# Fitting a minibinder to a Dyella antitoxin

The chemical problem here is to cover a patch of leucines, alanines and other nonpolar side chains while satisfying the serines and charged groups around it. This mostly helical surface belongs to our target, an antitoxin Xre/MbcA/ParS-like toxin-binding domain-containing protein from Dyella.

Here is the target: MDSSLISDCAAHVLSIAENLSGDHDRAVAWLKESLATFDGKSALELIAEGRTDAVLRYLASIESGYVG

And here is our starting minibinder, 94 residues long: SDEEKEKLHDLMMDVFKEKAKDIVDAVDAEGIEDEKEYRRALSKKTTEVVKEIFEKYLEKYKDIFENNPKAINLFQAYFVVDALDSAWKFIKNN

In silico complex, binder last:
Amino acid sequence: MDSSLISDCAAHVLSIAENLSGDHDRAVAWLKESLATFDGKSALELIAEGRTDAVLRYLASIESGYVG
Amino acid sequence: SDEEKEKLHDLMMDVFKEKAKDIVDAVDAEGIEDEKEYRRALSKKTTEVVKEIFEKYLEKYKDIFENNPKAINLFQAYFVVDALDSAWKFIKNN
Repeated sequence: MDSSLISDCAAHVLSIAENLSGDHDRAVAWLKESLATFDGKSALELIAEGRTDAVLRYLASIESGYVG
Repeated sequence: SDEEKEKLHDLMMDVFKEKAKDIVDAVDAEGIEDEKEYRRALSKKTTEVVKEIFEKYLEKYKDIFENNPKAINLFQAYFVVDALDSAWKFIKNN
């Protein structure tokens, strides 16, 4: 797995989470948080597995006011 | 081991923190007034520096994480987020 890709993906996801919450500290904490919707994995773990699209889809659903 | 991973993370974070002022100075020199555009520029510059640090320590963390590419990817993701957090906090606290 290319380290350049991982860095870009993580930065991108963090930026989206920051925009949604309006709070940098909350966004950083969220990326590290184990979530039931991610089967107990964190957003960072999904990114590490090459599943950034799953994280982005989840964030898009929250942005639209749709949970799920 | 987890101890070796934590020590590597701390070492690389110390290297990053020495560069935090240079990152902020470079972004400030762009003359960006909009907060969202500034954050985007900060993120971009920070990520560039992080990639350079990964390259510098490539052989060391390849050695530590041998036979576990998921652990390497997770370490990289965690480090870039912590570096982005550190750069933002540098501005916030200074």

All structures and binding changes come from a prediction model, with nothing measured at the bench. Each step mutates the parent sequence, the best design so far, and only improvements carry forward. Residues belong to the binder unless I label them as the target's.

## Step 1: N68D and Q76L

N68 sits in a loop without steady target contact, while Q76, on helix 3, rests against target S3 and I6. By the model, binding is about as likely as before. L76 reaches the same pair, suggesting that the amide is dispensable.

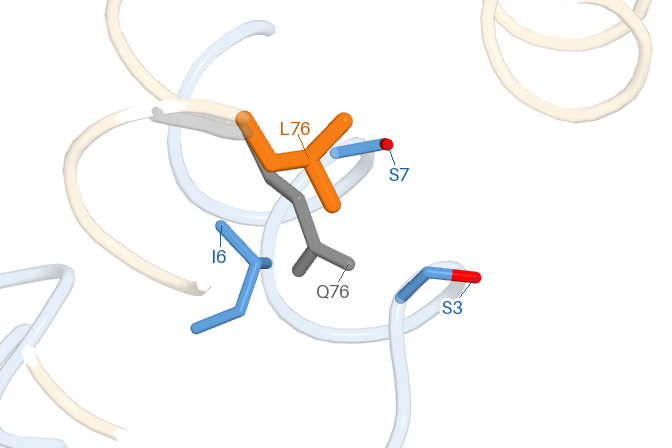
Q76L beside target S3, I6 and S7, with the old side chain gray, the new one orange and target residues blue. Each close-up shows one of several predicted models, with close polar atoms joined by dashes; the text goes by what most predictions agree on, which may be fewer bonds.

## Step 2: A87I and W88H

On helix 3, A87 has no lasting partner and W88 leans on target H24. The mutant is more likely to bind, by the model, and becomes the parent sequence. H88 still meets target H24 and I87 finds no partner, so the contacts leave the gain unexplained.

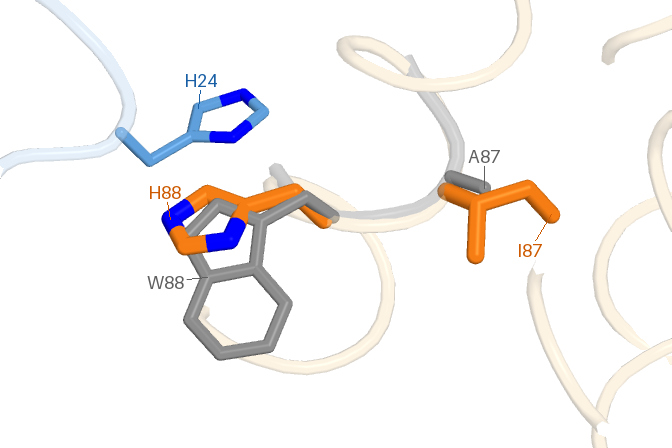
W88H and A87I with target H24.

## Step 3: F16L, F54I and Q76V

F16, on helix 1, lies outside the interface. F54, on helix 2, grazes target S3, which Q76 also contacts. Predicted binding becomes more likely, and all three mutations join the parent sequence.

L16 stays uninvolved, I54 brushes target S3 and S7, V76 meets target S3 and I6, and V80 gains target A10. Smaller side chains may let the helices settle closer, though we cannot credit any one mutation.

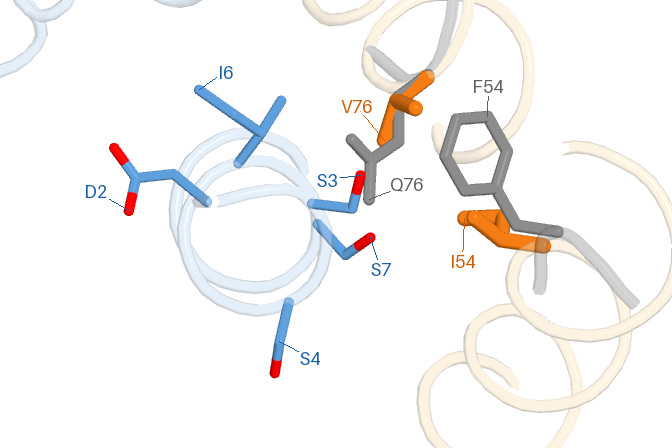
Q76V and F54I near target S3, I6 and S7.

## Step 4: E18G, R39K and R40K

E18 on helix 1 and both arginines on helix 2 lack steady target contacts. The model sees little change. Their replacements also stay out of the interface.

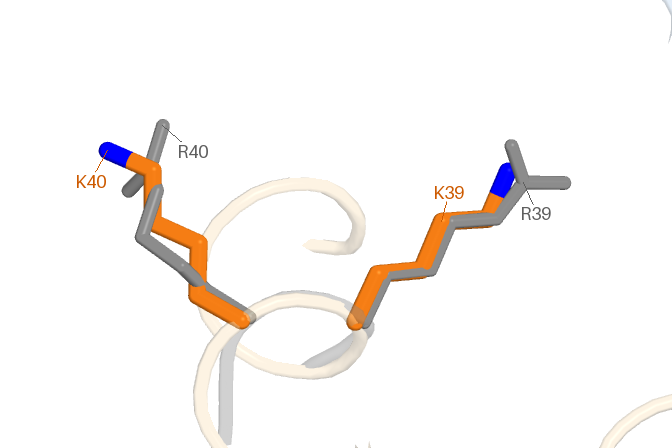
R39K and R40K, with no target residue close enough to draw.

## Step 5: H88N and K89L

H88 touches target H24, and neighboring K89 forms a salt bridge with target D25. The predicted chance of binding holds level. N88 keeps its contact while L89 loses the bridge, which therefore seems to contribute little.

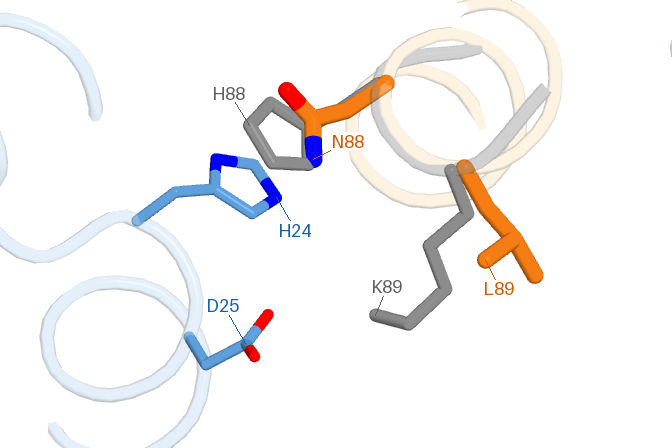
H88N and K89L opposite target H24 and D25.

## Step 6: E30L and K56E

Neither E30 on helix 1 nor K56 on helix 2 steadily engages the target. The model rates this design much like the parent sequence. The new residues find no partners either, which probably explains the tie.

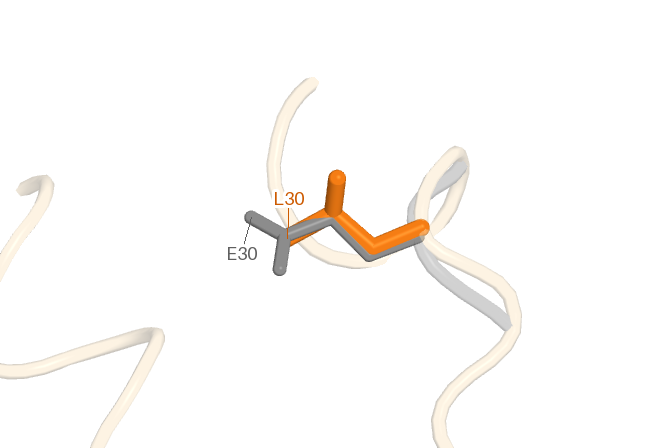
E30L, with no target residue near enough to show.

## Step 7: R40K, K51N and Y78T

R40 has no steady partner. K51, on helix 2, lies along target S4 and S7, hydrogen-bonding to the former and pairing with target D8. Y78, on helix 3, covers target K32 and L44. Binding remains about equally likely in the model.

K40 stays free, T78 only grazes target L44, and V81 loses that leucine. N51 gives up the salt bridge but hydrogen-bonds to target S7, which may compensate.

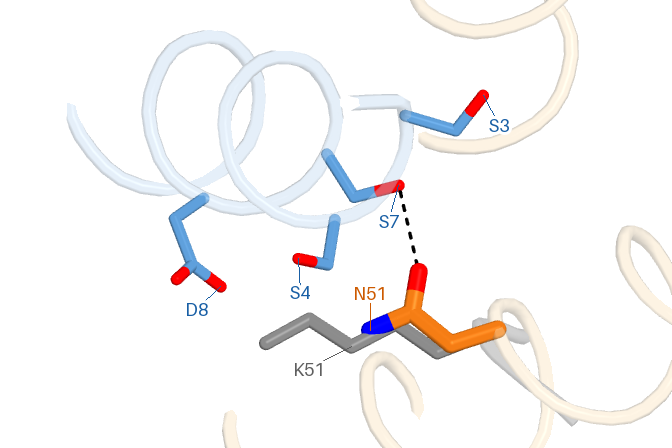
K51N among target S3, S4, S7 and D8.

## Step 8: K51S, Y78Q and D85Y

K51 and Y78 start with those same partners. D85, on helix 3, hydrogen-bonds to target H24 and touches target V28, near the like charge of target D25. By the model, this design is far less likely to bind.

S51 loses steady contact, Q78 barely reaches target L44, and V80 and V81 lose target A10 and L44, respectively. Y85 keeps its neighbors but no hydrogen bond. Losing polar anchors on two helices at once is a plausible cause.

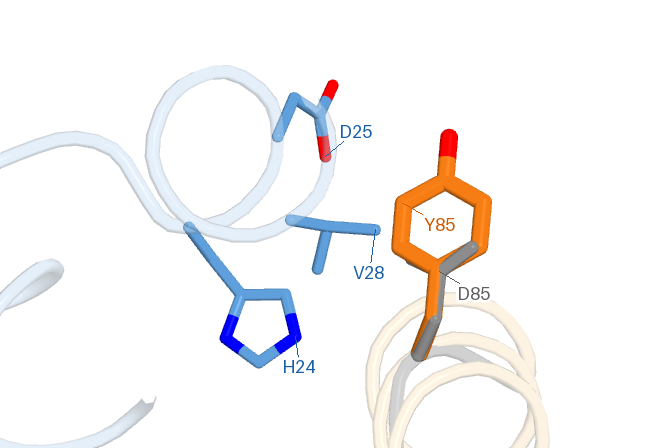
D85Y beside target H24, D25 and V28.

## Step 9: A77I and V80L

Within helix 3, A77 lightly touches target I6, A10 and L44, while V80 sits against target S7 and A10. The modelled likelihood of binding falls sharply.

Yet I77 presses on the alanine's neighbors plus target I47 and A48, and L80 adds target A11. V81 gains target L31, while D85 loses target V28. The extra bulk probably wedges the helix out of position.

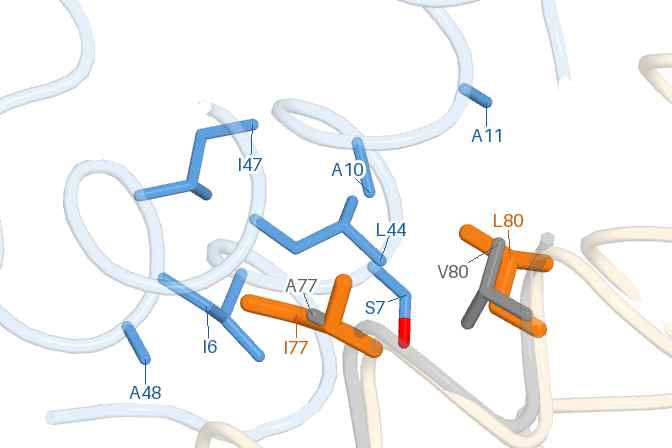
A77I and V80L against target I6, S7, A10, A11, L44, I47 and A48.

## Step 10: K70F and D85E

K70, early in helix 3, forms a salt bridge with target E49, and D85 bonds to target H24. The model finds binding less likely.

F70 lies against target E45, A48 and E49 without a complementary charge, and E85 loses the hydrogen bond. V80 gains target A11 as V81 loses target L44. Either polar loss could be responsible.

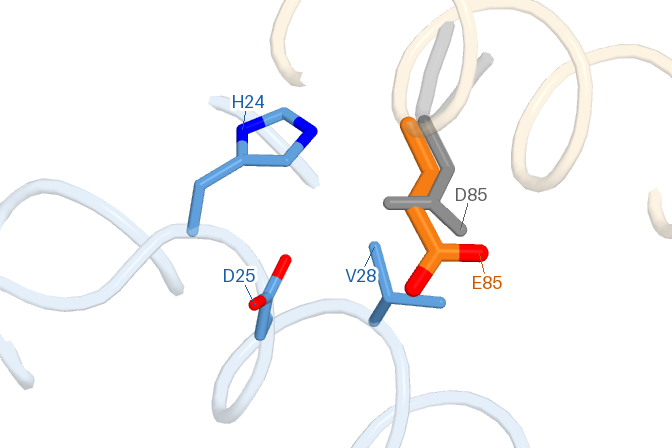
D85E near target H24, D25 and V28.

## Step 11: K17R and S43E

K17, on helix 1, has no steady partner, and S43, on helix 2, skims target A11. The prediction hardly moves. R17 stays free, E43 only brushes target A11 and S15, and V80 picks up target A11. Position 43 seems peripheral enough to accept a charge.

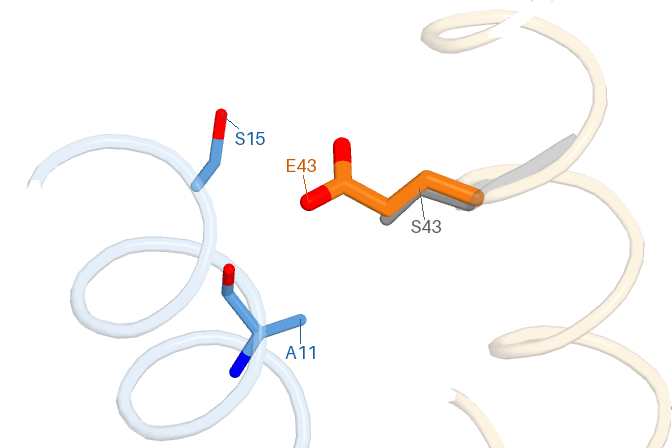
S43E with target A11 and S15.

## Step 12: K70L and D85Y

Again we start from K70 paired with target E49 and D85 bonded to target H24. This mutant is less likely to bind, by the model. L70 contacts target A48 and E49, and Y85 contacts target D25 and V28. Both polar links are gone, and packing apparently fails to replace them.

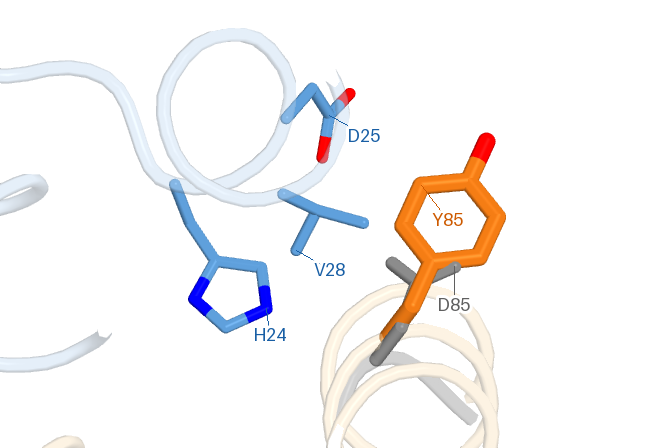
D85Y facing target H24, D25 and V28.

## Step 13: A77Y and D85F

A77 just reaches target I6, A10 and L44, while D85 engages target H24 and V28. Predicted binding becomes far less likely. The model cannot place the binder confidently, so we have no new contacts to interpret. Crowding at 77 and a lost hydrogen bond at 85 are reasonable guesses.

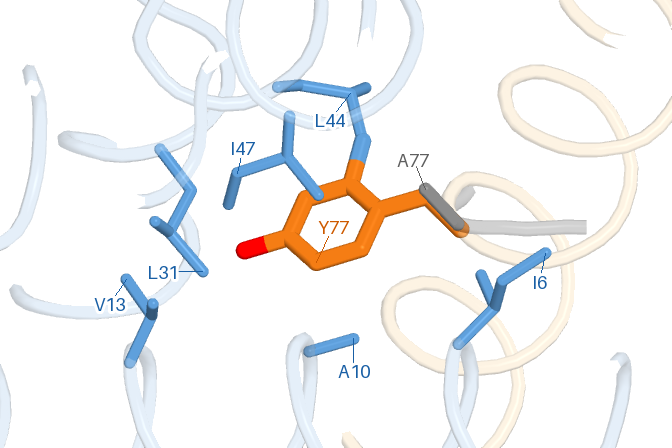
A77Y with target I6, A10, V13, L31, L44 and I47.

## Step 14: L84V and K89F

L84, on helix 3, covers target A11 and L14, and K89 pairs with target D25. The chance of binding drops, according to the model.

V84 keeps only target L14, V80 gains target A11, and F89 has no steady partner. Losing the bridge is tolerated in step 5, so suspicion falls on the shorter valine, without clearing the phenylalanine.

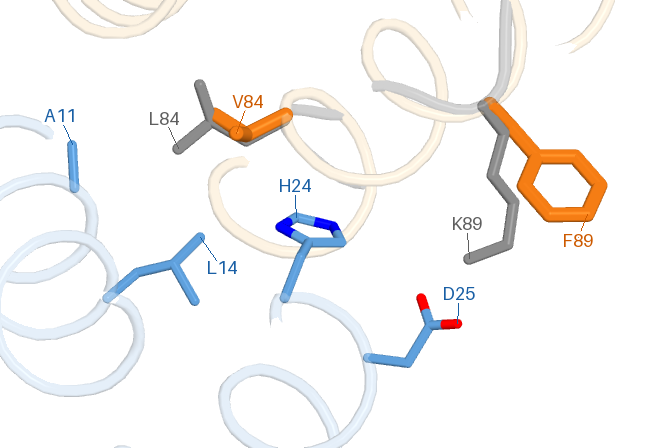
L84V and K89F alongside target A11, L14, H24 and D25.

## Step 15: K51H and V81L

K51 engages target S4, S7 and D8, while V81, on helix 3, rests on target V28 and L44. The model judges this design less likely to bind.

H51 hydrogen-bonds to target S3 instead, which I54 now packs against. L81 adds target L14, L31 and K32, but K70 loses packing with target E49, and L74 with target L44. Either mutation may be shifting the binder.

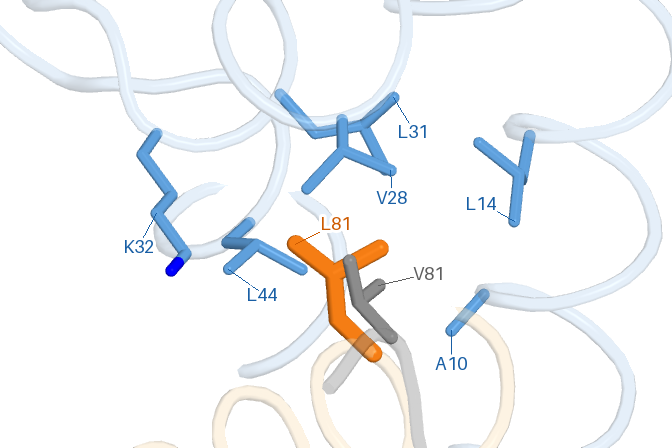
V81L amid target A10, L14, V28, L31, K32 and L44.

## Step 16: S43Y and V80T

S43 grazes target A11, and V80 contacts target S7 and A10. Binding is predicted to be about as likely as for the parent sequence.

T80 keeps both partners and hydrogen-bonds to target S7. Y43 bonds to target E18 and H24, and R39 to target N19, while V81 loses target L44. The new bonds may merely repay the cost of displacing water.

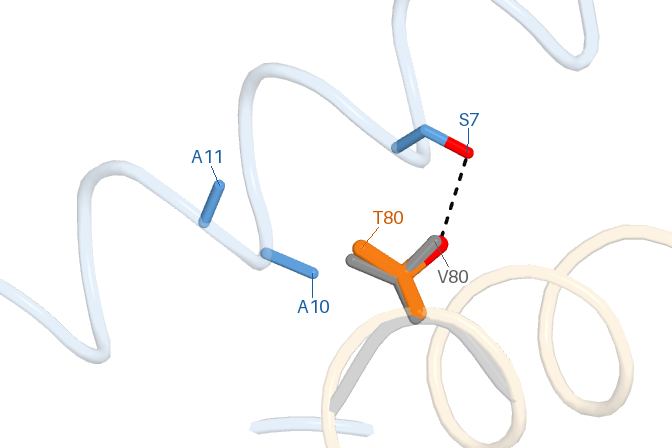
V80T next to target S7, A10 and A11.

## Step 17: K51R, L58A and N73Y

On helix 2, K51 meets target S4, S7 and D8, and L58 skims target S3. N73, on helix 3, nestles against target M1, I6 and A48, hydrogen-bonding to that alanine's backbone. By the model, binding is less likely.

R51 keeps the polar links but loses packing, and A58 loses touch. Y73 adds target D2 and bonds to the backbone of target M1 instead. That switch may matter, though any of the three mutations could contribute.

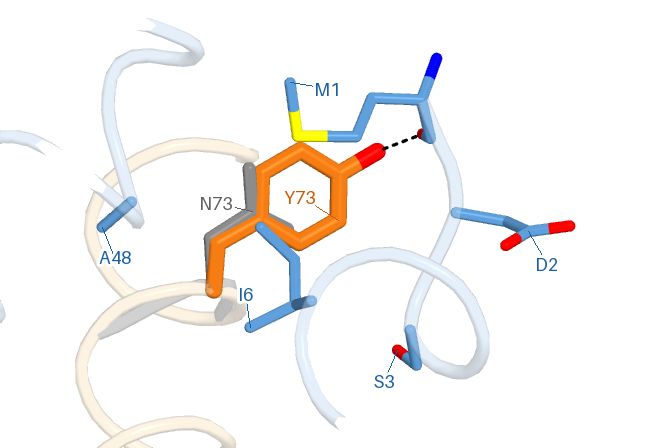
N73Y near target M1, D2, S3, I6 and A48.

## Step 18: Y78Q and K92M

Y78 lies across target K32 and L44, while K92, late in helix 3, has no steady partner. The modelled chance of binding is essentially unchanged.

M92 stays free, Q78 only brushes target L44, and V81 loses that contact. The ring appears dispensable, which points toward positions 51 and 85 in step 8.

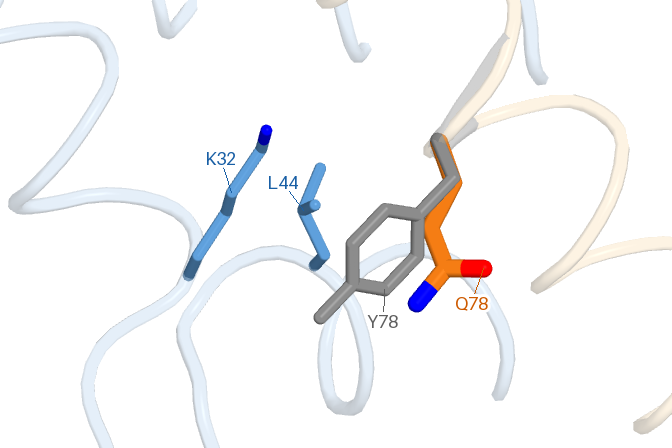
Y78Q with target K32 and L44.

## What this target wants from a binder

The best design comes from step 3 and carries F16L, F54I, Q76V, A87I and W88H. By the model, it is far more likely to bind than the start, and its interface is confidently predicted.

Here is its sequence: SDEEKEKLHDLMMDVLKEKAKDIVDAVDAEGIEDEKEYRRALSKKTTEVVKEIIEKYLEKYKDIFENNPKAINLFVAYFVVDALDSIHKFIKNN

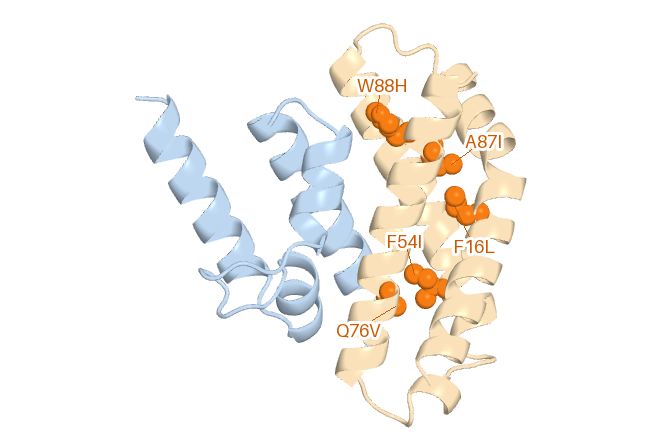
The final complex, with the target pale blue, the binder pale orange and side chains that differ from the start as orange spheres.

The predictions favor an interface carried by helix 3, with modest nonpolar side chains at its center: L74, V76, A77, V80, V81 and L84. They favor a tiny residue at 77, valine's size at 80 and 81, with threonine tolerated at 80, and leucine's reach at 84.

Around that center, they favor matched polar groups: K70 for target E49, N73 for the backbone of target A48, and D85 for target H24. Every design replacing D85 is predicted to fare worse. On helix 2, lysine or asparagine at 51 suits the target's serines. D82 pairs with target K32 but, like L74, is never varied, while positions 43, 78 and 89 tolerate some change.

Because mutations always come in groups, these preferences remain inferences. The predictions argue against adding bulk at the center or trading the polar links at 70 and 85 for packing, even when the new side chain touches more of the target.